# Nanobody substitutions against a periplasmic heavy metal sensor

An arginine stands out at the site studied here, carrying its long, positively charged side chain on a loop that follows the target's helices. The target is a periplasmic heavy metal sensor from Flavobacteriaceae, and the binder is a nanobody (VHH) of 125 residues.

Target sequence: MLTKALNIGLMAMNHQIFKYFIFQNSNTMKKLILLLTLFIGFAAQAQDPFLQKDADDYEIRADALTETYNAELALTSKQELLFKKKIEEFLPRYDKIRQNLEGREKLNSLLSLGEEESAEMRDILTQPQFDLYVRLKEKIQPLGRVDTKQKK

Starting nanobody: DVQLVESGGGLVNPGGSLRLSCAASGRTISFQIVGWFRQAPGKEREFVVAITAKRTIKDAVSLEGRFTISRDNAKNTVYLQINSLRPEDTAVYYCASAPIENLYRVGAPDGWDYWGQGTLVTVSS

The predicted pose of the binder on its target:
Amino acid sequence: MLTKALNIGLMAMNHQIFKYFIFQNSNTMKKLILLLTLFIGFAAQAQDPFLQKDADDYEIRADALTETYNAELALTSKQELLFKKKIEEFLPRYDKIRQNLEGREKLNSLLSLGEEESAEMRDILTQPQFDLYVRLKEKIQPLGRVDTKQKK
Amino acid sequence: DVQLVESGGGLVNPGGSLRLSCAASGRTISFQIVGWFRQAPGKEREFVVAITAKRTIKDAVSLEGRFTISRDNAKNTVYLQINSLRPEDTAVYYCASAPIENLYRVGAPDGWDYWGQGTLVTVSS
Repeated sequence: MLTKALNIGLMAMNHQIFKYFIFQNSNTMKKLILLLTLFIGFAAQAQDPFLQKDADDYEIRADALTETYNAELALTSKQELLFKKKIEEFLPRYDKIRQNLEGREKLNSLLSLGEEESAEMRDILTQPQFDLYVRLKEKIQPLGRVDTKQKK
Repeated sequence: DVQLVESGGGLVNPGGSLRLSCAASGRTISFQIVGWFRQAPGKEREFVVAITAKRTIKDAVSLEGRFTISRDNAKNTVYLQINSLRPEDTAVYYCASAPIENLYRVGAPDGWDYWGQGTLVTVSS
């Protein structure tokens, strides 16, 4: 049963790989990509793509989130360091879900990851801090603005 | 949801100073990144500076220390102080906001959710 589904998936993936490979090697596609690149550059793209590529700086993102939470939580210096490191550990996992999943599966995976993150924060925060952290999380780390709230 | 309104633009002489304001309504911006962009005639909108809760984020190459961003959460307002104005600073200045998790995209206009209508700064020659 599983073998038939895998064979169908492998056949489809091979076909897409061949189409993708041929498409990528076309001289016409190379000329189109070059023209699009020139248009983007000529349209004065204000943003450096390397700046976005360098935004794998999870430490800077974790600092910003921790500062935002700390304005409300009044963390000790030790808690702030541990909280920041915990945020920094989870950010790549959030990014991976957002990059690889869509729709309800993305939402459910983000919710599950968020619960795991919160469970680990219990070891860092006092109970009053943790209760506030949970309430703040929806405002400070919303799951997504393009994902409309699911009706229940 | 959030509405942003810029003010404080106008005509100034070279070497002068100007303070722009970005007033937010509808929702507090204390949990958001707020940034300033500018667009000169015939050019694309470009990032100037942004602020989180306590940290300033700027493009070090394009900012010679003449731009200072600050935040007043009690007034739900962000300011841009521009000193030593030059004719090349002439542009429409836009305020924008986004959630903190969008920080890695701060330099790109499509990383921002809400935009003001802009305020014109003209530096005479």

Every structure and outcome below comes from computational prediction rather than measurement. Numbering is sequential along each chain, with no antibody scheme applied, which makes the target's loop arginine R145. Each trial is compared with the reference, the best design so far. The first reference is the starting nanobody, which cannot be placed reliably on the target.

## Trial 1: R55H and Y104F

The binder's R55 in CDR2 becomes a shorter, mostly neutral histidine, and Y104 in CDR3 loses its hydroxyl. Neither original residue has dependable contacts.

The variant underperforms the reference in silico. Its placement is also uncertain, so contacts cannot explain the loss, and both substitutions are dropped.

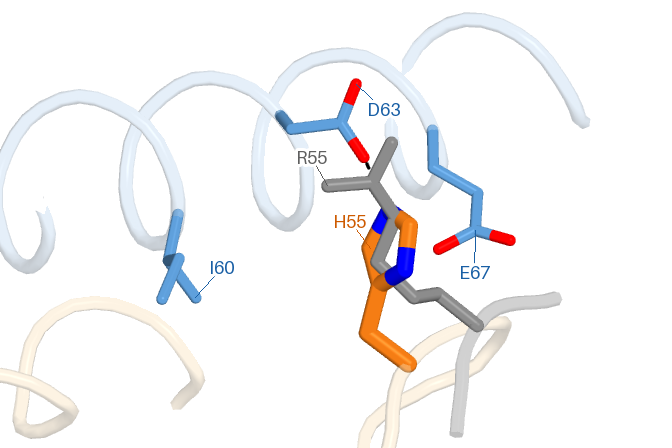
R55H near target I60, D63 and E67, with the old side chain in gray, the new one in orange and target residues in blue. Here and below, any dashes link polar atoms that lie close in one sampled model; the discussion ignores those that don't recur across predictions.

## Trial 2: F31H and L103F

In the binder, F31 of CDR1 takes a smaller, polar ring, while L103 of CDR3 becomes aromatic. What the old side chains touch is unknown.

By the score, the pair is inferior and is set aside. No trustworthy pose emerges, and the effects of added polarity and added bulk cannot be separated.

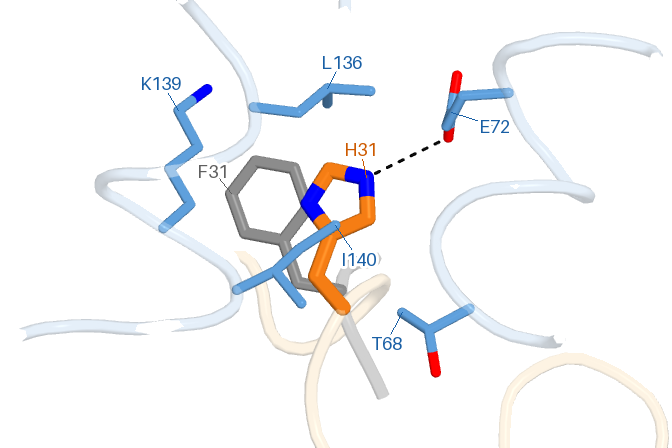
F31H with target T68, E72, L136, K139 and I140.

## Trial 3: E101I and P109G

Two CDR3 residues without established partners change: acidic E101 becomes hydrophobic, and rigid P109 becomes glycine.

This design underperforms in silico, and the reference stays. Glycine may make the loop more costly to order, but with the complex still unresolved this is conjecture.

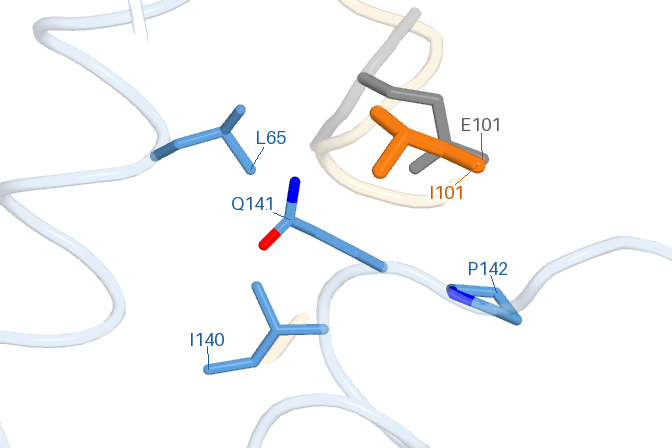
E101I, with the old binder laid onto the new pose, near target L65, I140, Q141 and P142.

## Trial 4: F31I and I100F

The binder's F31 in CDR1 and I100 in CDR3 exchange residue types, moving an aromatic ring between loops. Neither has assignable contacts beforehand.

The exchange is inferior by the score and is discarded. The nanobody still lacks a settled position, leaving no structural explanation.

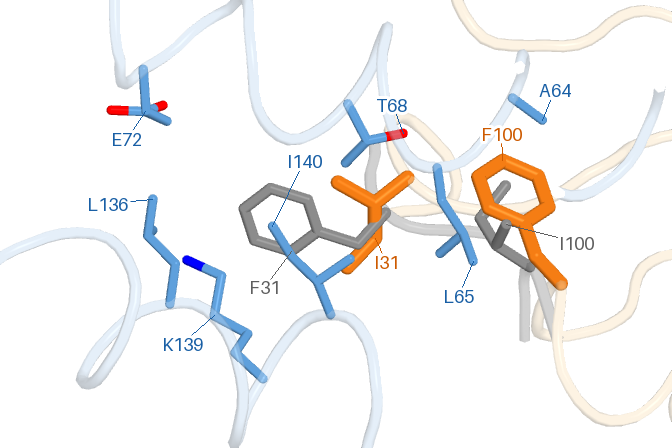
I100F and F31I with target A64, L65, T68, E72, L136, K139 and I140.

## Trial 5: F31V and D110P

On the same unplaced binder, F31 shrinks to valine, and D110 in CDR3 trades its charge for proline's constrained backbone.

The variant underperforms in silico, gains no reliable pose and is dropped. Histidine, isoleucine and valine at position 31 all appear in losing designs. This hints that phenylalanine is preferred, although a second substitution accompanies each.

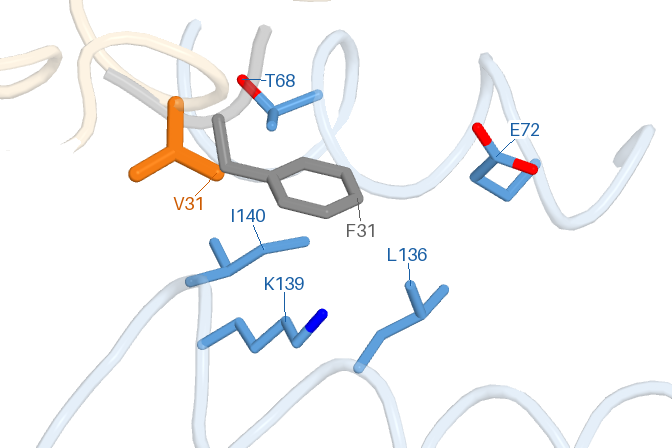
F31V beside target T68, E72, L136, K139 and I140.

## Trial 6: I100L

The binder's I100, its partners still undefined, becomes leucine. The branch point moves while size and hydrophobicity are preserved.

The two designs are about level by the score, so the reference is unchanged. Since neither is placed with confidence, the tie says little about how leucine would fit a formed interface.

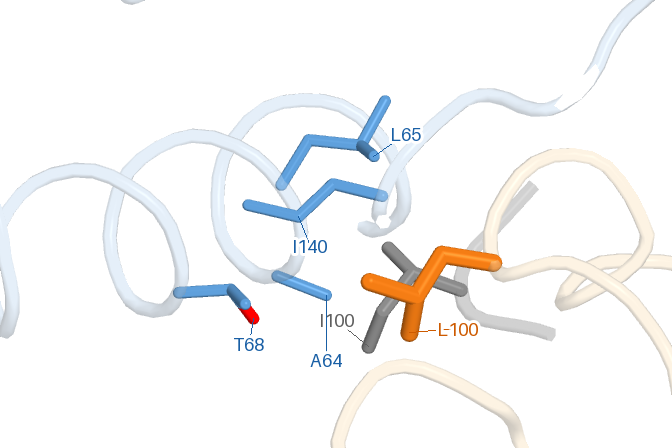
I100L with target A64, L65, T68 and I140.

## Trial 7: L103M

Branched L103 in CDR3, which has no established contacts, becomes an unbranched, flexible methionine.

L103M outperforms the reference in silico and is carried forward. A credible pose now appears, with M103 resting against R61 and A64 on a target helix. Methionine plausibly follows the hydrocarbon stem of the arginine and reaches the small alanine more easily than leucine or the rigid phenylalanine of trial 2.

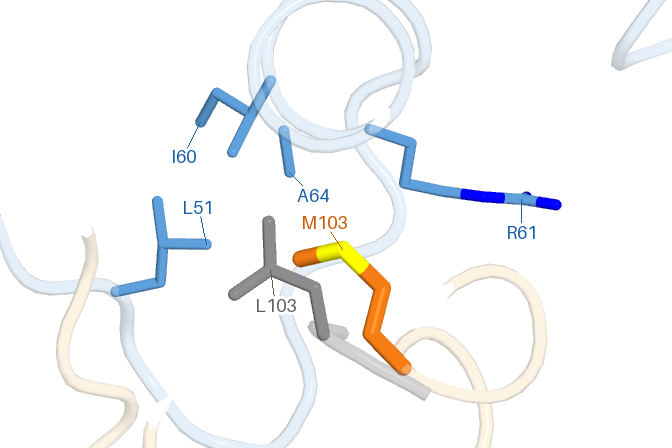
L103M among target L51, I60, R61 and A64.

## Trial 8: N102Y and R105Y

Two CDR3 residues become tyrosine. In the reference, the binder's N102 only grazes target R145, and its R105 holds a positive charge close to that same arginine.

The pair is superior by the score and becomes the reference. In a shifted pose, Y102 lies against target R98, P142 and R145, and hydrogen bonds to R98 and to the backbone of P142, L143 and G144. Y105 just brushes R145, while the binder's E101 gains contact with R98.

Y102 appears to anchor the target loop, offering both a broad ring and a hydroxyl, and Y105 probably relieves charge repulsion. The trial cannot divide the credit between them.

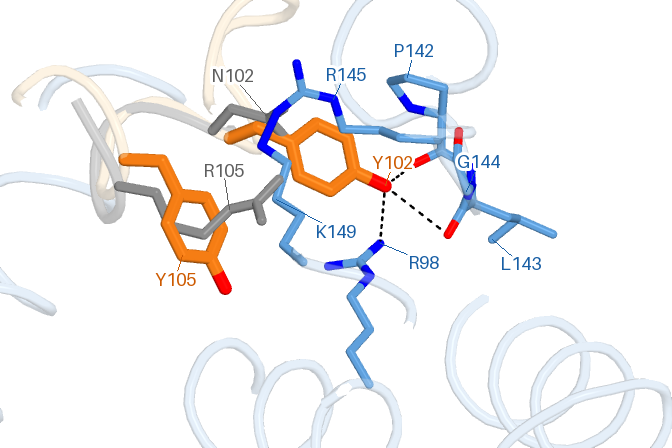
N102Y and R105Y with target R98, P142, L143, G144, R145 and K149.

## Trial 9: I100L and Y104E

In CDR3, I100 becomes leucine and Y104 becomes glutamate. Beforehand, I100 sits against target A64, L65 and T68, and Y104 leans on target R61.

The variant underperforms by a wide margin in silico and is discarded. L100 keeps the same partners. E104 stays against R61 and forms a salt bridge with it, but also lies near the target's acidic D95. The pose moves, and the salt bridge from binder R55 to target E67 disappears.

Repulsion from D95 may outweigh the new ion pair. Glutamate is the likelier cause, given the earlier tie for I100L, though that tie comes from a binder without a defined pose.

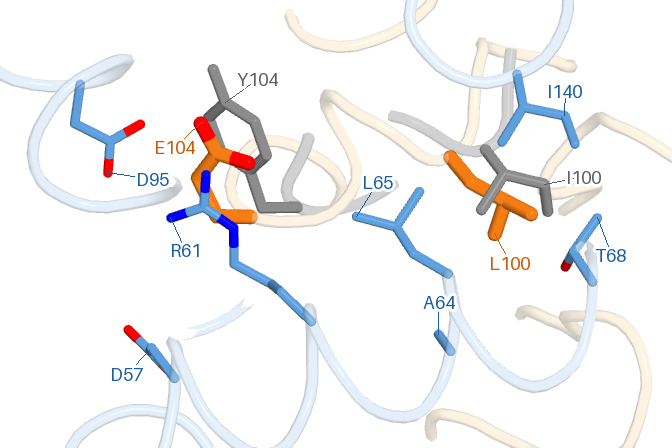
I100L and Y104E with target R61, A64, L65, T68 and D95.

## Trial 10: Y102N and M103L

Both CDR3 positions return to their starting residues. In the reference, Y102 engages target R98 and the loop from P142 to R145, while M103 covers target R61 and A64.

The result is far inferior by the score, so Y102 and M103 stay. In the altered pose, N102 merely skims target K149, and L103 meets I60 and R61 but not A64. The binder's E101 also loses its contact with R98 and its main-chain hydrogen bond to I140. Asparagine seems too short to reproduce the tyrosine's network, and trial 7 suggests that leucine adds to the loss.

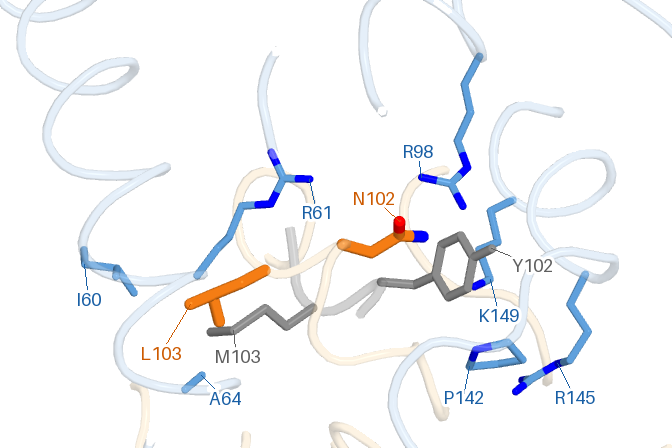
Y102N and M103L with target I60, R61, A64, R98, P142, R145 and K149.

## Trial 11: Y104N

The binder's Y104, which rests on target R61, becomes a small, neutral asparagine.

This single substitution outperforms the reference in silico and is kept. N104 retains the R61 contact and adds a backbone hydrogen bond to target Q52. As the pose adjusts, binder F31 meets target T68, and framework residue F47 meets target D48 and L51. Lost are the R55 salt bridge to target E67, the E101 backbone bond to target I140 and the M103 contact with target A64.

An aromatic ring appears unnecessary here. A compact amide may fit beside R61 without bringing a negative charge toward D95, although so many contacts change that the cause is uncertain. The R55 bridge breaks both here and in trial 9, so its loss alone is unlikely to explain that earlier drop.

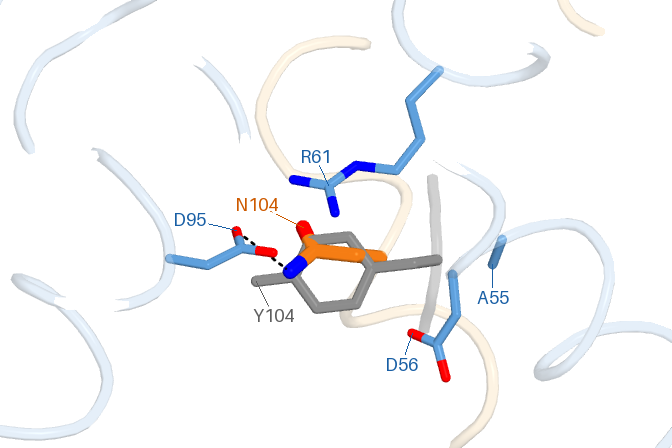
Y104N, with the old binder laid onto the new pose, near target A55, D56, R61 and D95.

## Trial 12: D59S and Y105R

The binder's D59 in CDR2, close to the similarly charged target D48, becomes serine. Y105 in CDR3, in light contact with target R98 and R145, reverts to arginine.

In silico the pair underperforms heavily, and neither substitution is kept. The nanobody can no longer be positioned reliably, so there are no new contacts to read. Restoring a positive charge near the target's arginines is a plausible cause, but D59S may contribute.

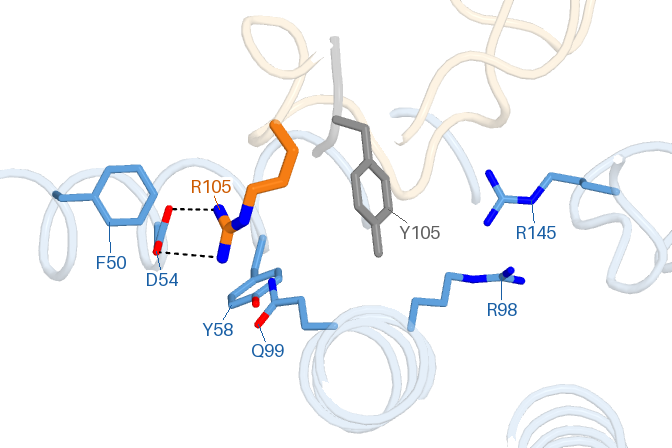
Y105R with target F50, D54, Y58, R98, Q99 and R145.

## Trial 13: D59S and E101T

D59S is now paired with threonine at CDR3 position 101. In the reference, D59 lies near target D48, while E101 touches target R98 and Q141 and forms a salt bridge with R98.

By the score this design is far inferior, and the reference holds. S59 has no consistent target partner, and T101 keeps only Q141. The pose changes, separating binder F31, F47 and T52 from target T68, D48 and A64, respectively. Removing an apparent repulsion at position 59 seemingly fails to offset these losses, but this trial cannot assign them to either substitution.

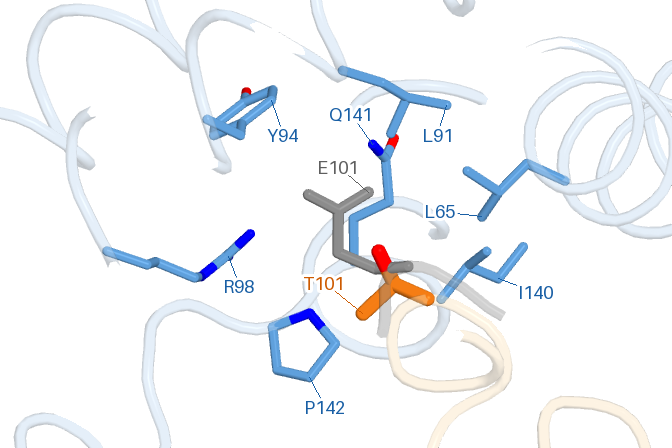
E101T with target L65, Y94, R98, I140, Q141 and P142.

## Trial 14: I57P and D113L

I57 in CDR2, which lies against target L51 and D54, becomes proline. D113 in CDR3, which forms a salt bridge with target R145, becomes leucine.

The variant underperforms severely in silico and is dropped. No dependable pose remains. Leucine cannot pair with the arginine's charge, and proline may distort the CDR2 backbone, so either could account for the result.

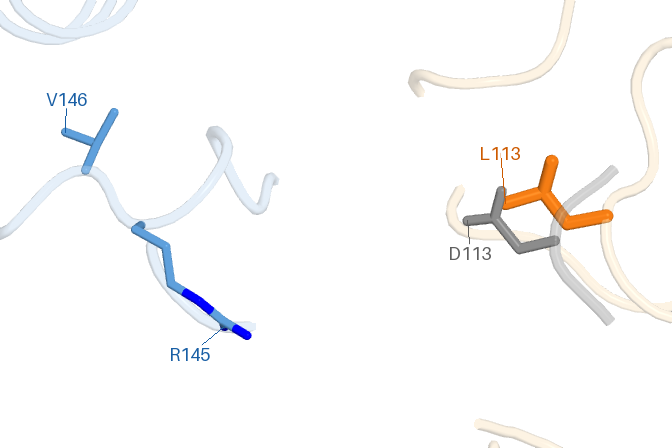
D113L beside target R145 and V146.

## Trial 15: E101T and V106I

In CDR3, E101 again becomes threonine, and V106 lengthens to isoleucine. Beforehand, E101 pairs with target R98 and touches Q141, while V106 contacts target L51.

The combination is superior by the score and becomes the reference. T101 rests on Q141, and I106 meets target A55 in a shifted pose. Binder F31 leaves target T68, and F47 leaves target D48 and L51.

The R98 salt bridge is therefore dispensable in this setting. The same F31 and F47 contacts vanish in trial 13, which turns suspicion there toward D59S, although the contacts do not show why aspartate would help. Alternatively, I106 may compensate for a cost of T101, since neither is tested alone.

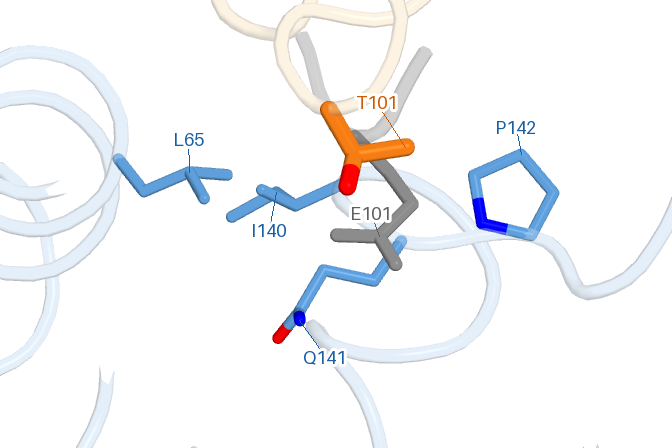
E101T, with the old binder laid onto the new pose, near target L65, I140, Q141 and P142.

## The final design

The best design overall comes from trial 15 and carries E101T, N102Y, L103M, Y104N, R105Y and V106I, all in CDR3. It far outperforms the starting nanobody in silico, and its interface is predicted with confidence.

Final nanobody: DVQLVESGGGLVNPGGSLRLSCAASGRTISFQIVGWFRQAPGKEREFVVAITAKRTIKDAVSLEGRFTISRDNAKNTVYLQINSLRPEDTAVYYCASAPITYMNYIGAPDGWDYWGQGTLVTVSS

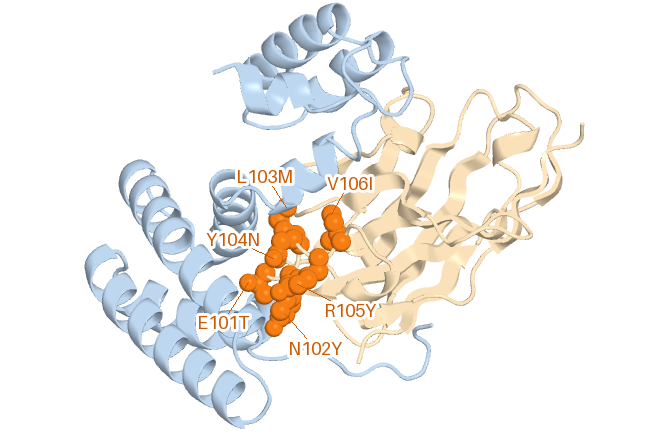
The whole final complex, with the target in pale blue, the binder in pale orange and side chains that differ from the start as orange spheres.

## What this target wants from a binder

At the target's loop, the predictions favor tyrosine at binder position 102, lying against R98 and R145 while hydrogen bonding to R98 and the backbone of P142 and L143. Target R145 also takes a salt bridge from D113 and a backbone hydrogen bond from G111. Nearby, binder P99, T101 and Y114 cover target P142, Q141 and V146, respectively.

Along the helices, the favored binder has aliphatic I100 against target A64, L65 and T68, flexible M103 across A55, R61 and A64, and small, neutral N104 beside D56 and R61. I106 adds a hydrophobic contact with A55. From CDR1, aromatic F31 meets target E72, L136, K139 and I140, while R55 of CDR2 lies along target I60 and pairs with D63.

The predictions disfavor designs with a positive charge at binder position 105, a negative charge at 104, or replacements of F31, I57, D59, Y102 or D113, though all this evidence comes from paired substitutions. For predicted binding, close packing and hydrogen bonds to the loop backbone appear more dependable than an added salt bridge, whose value depends on the charges around it.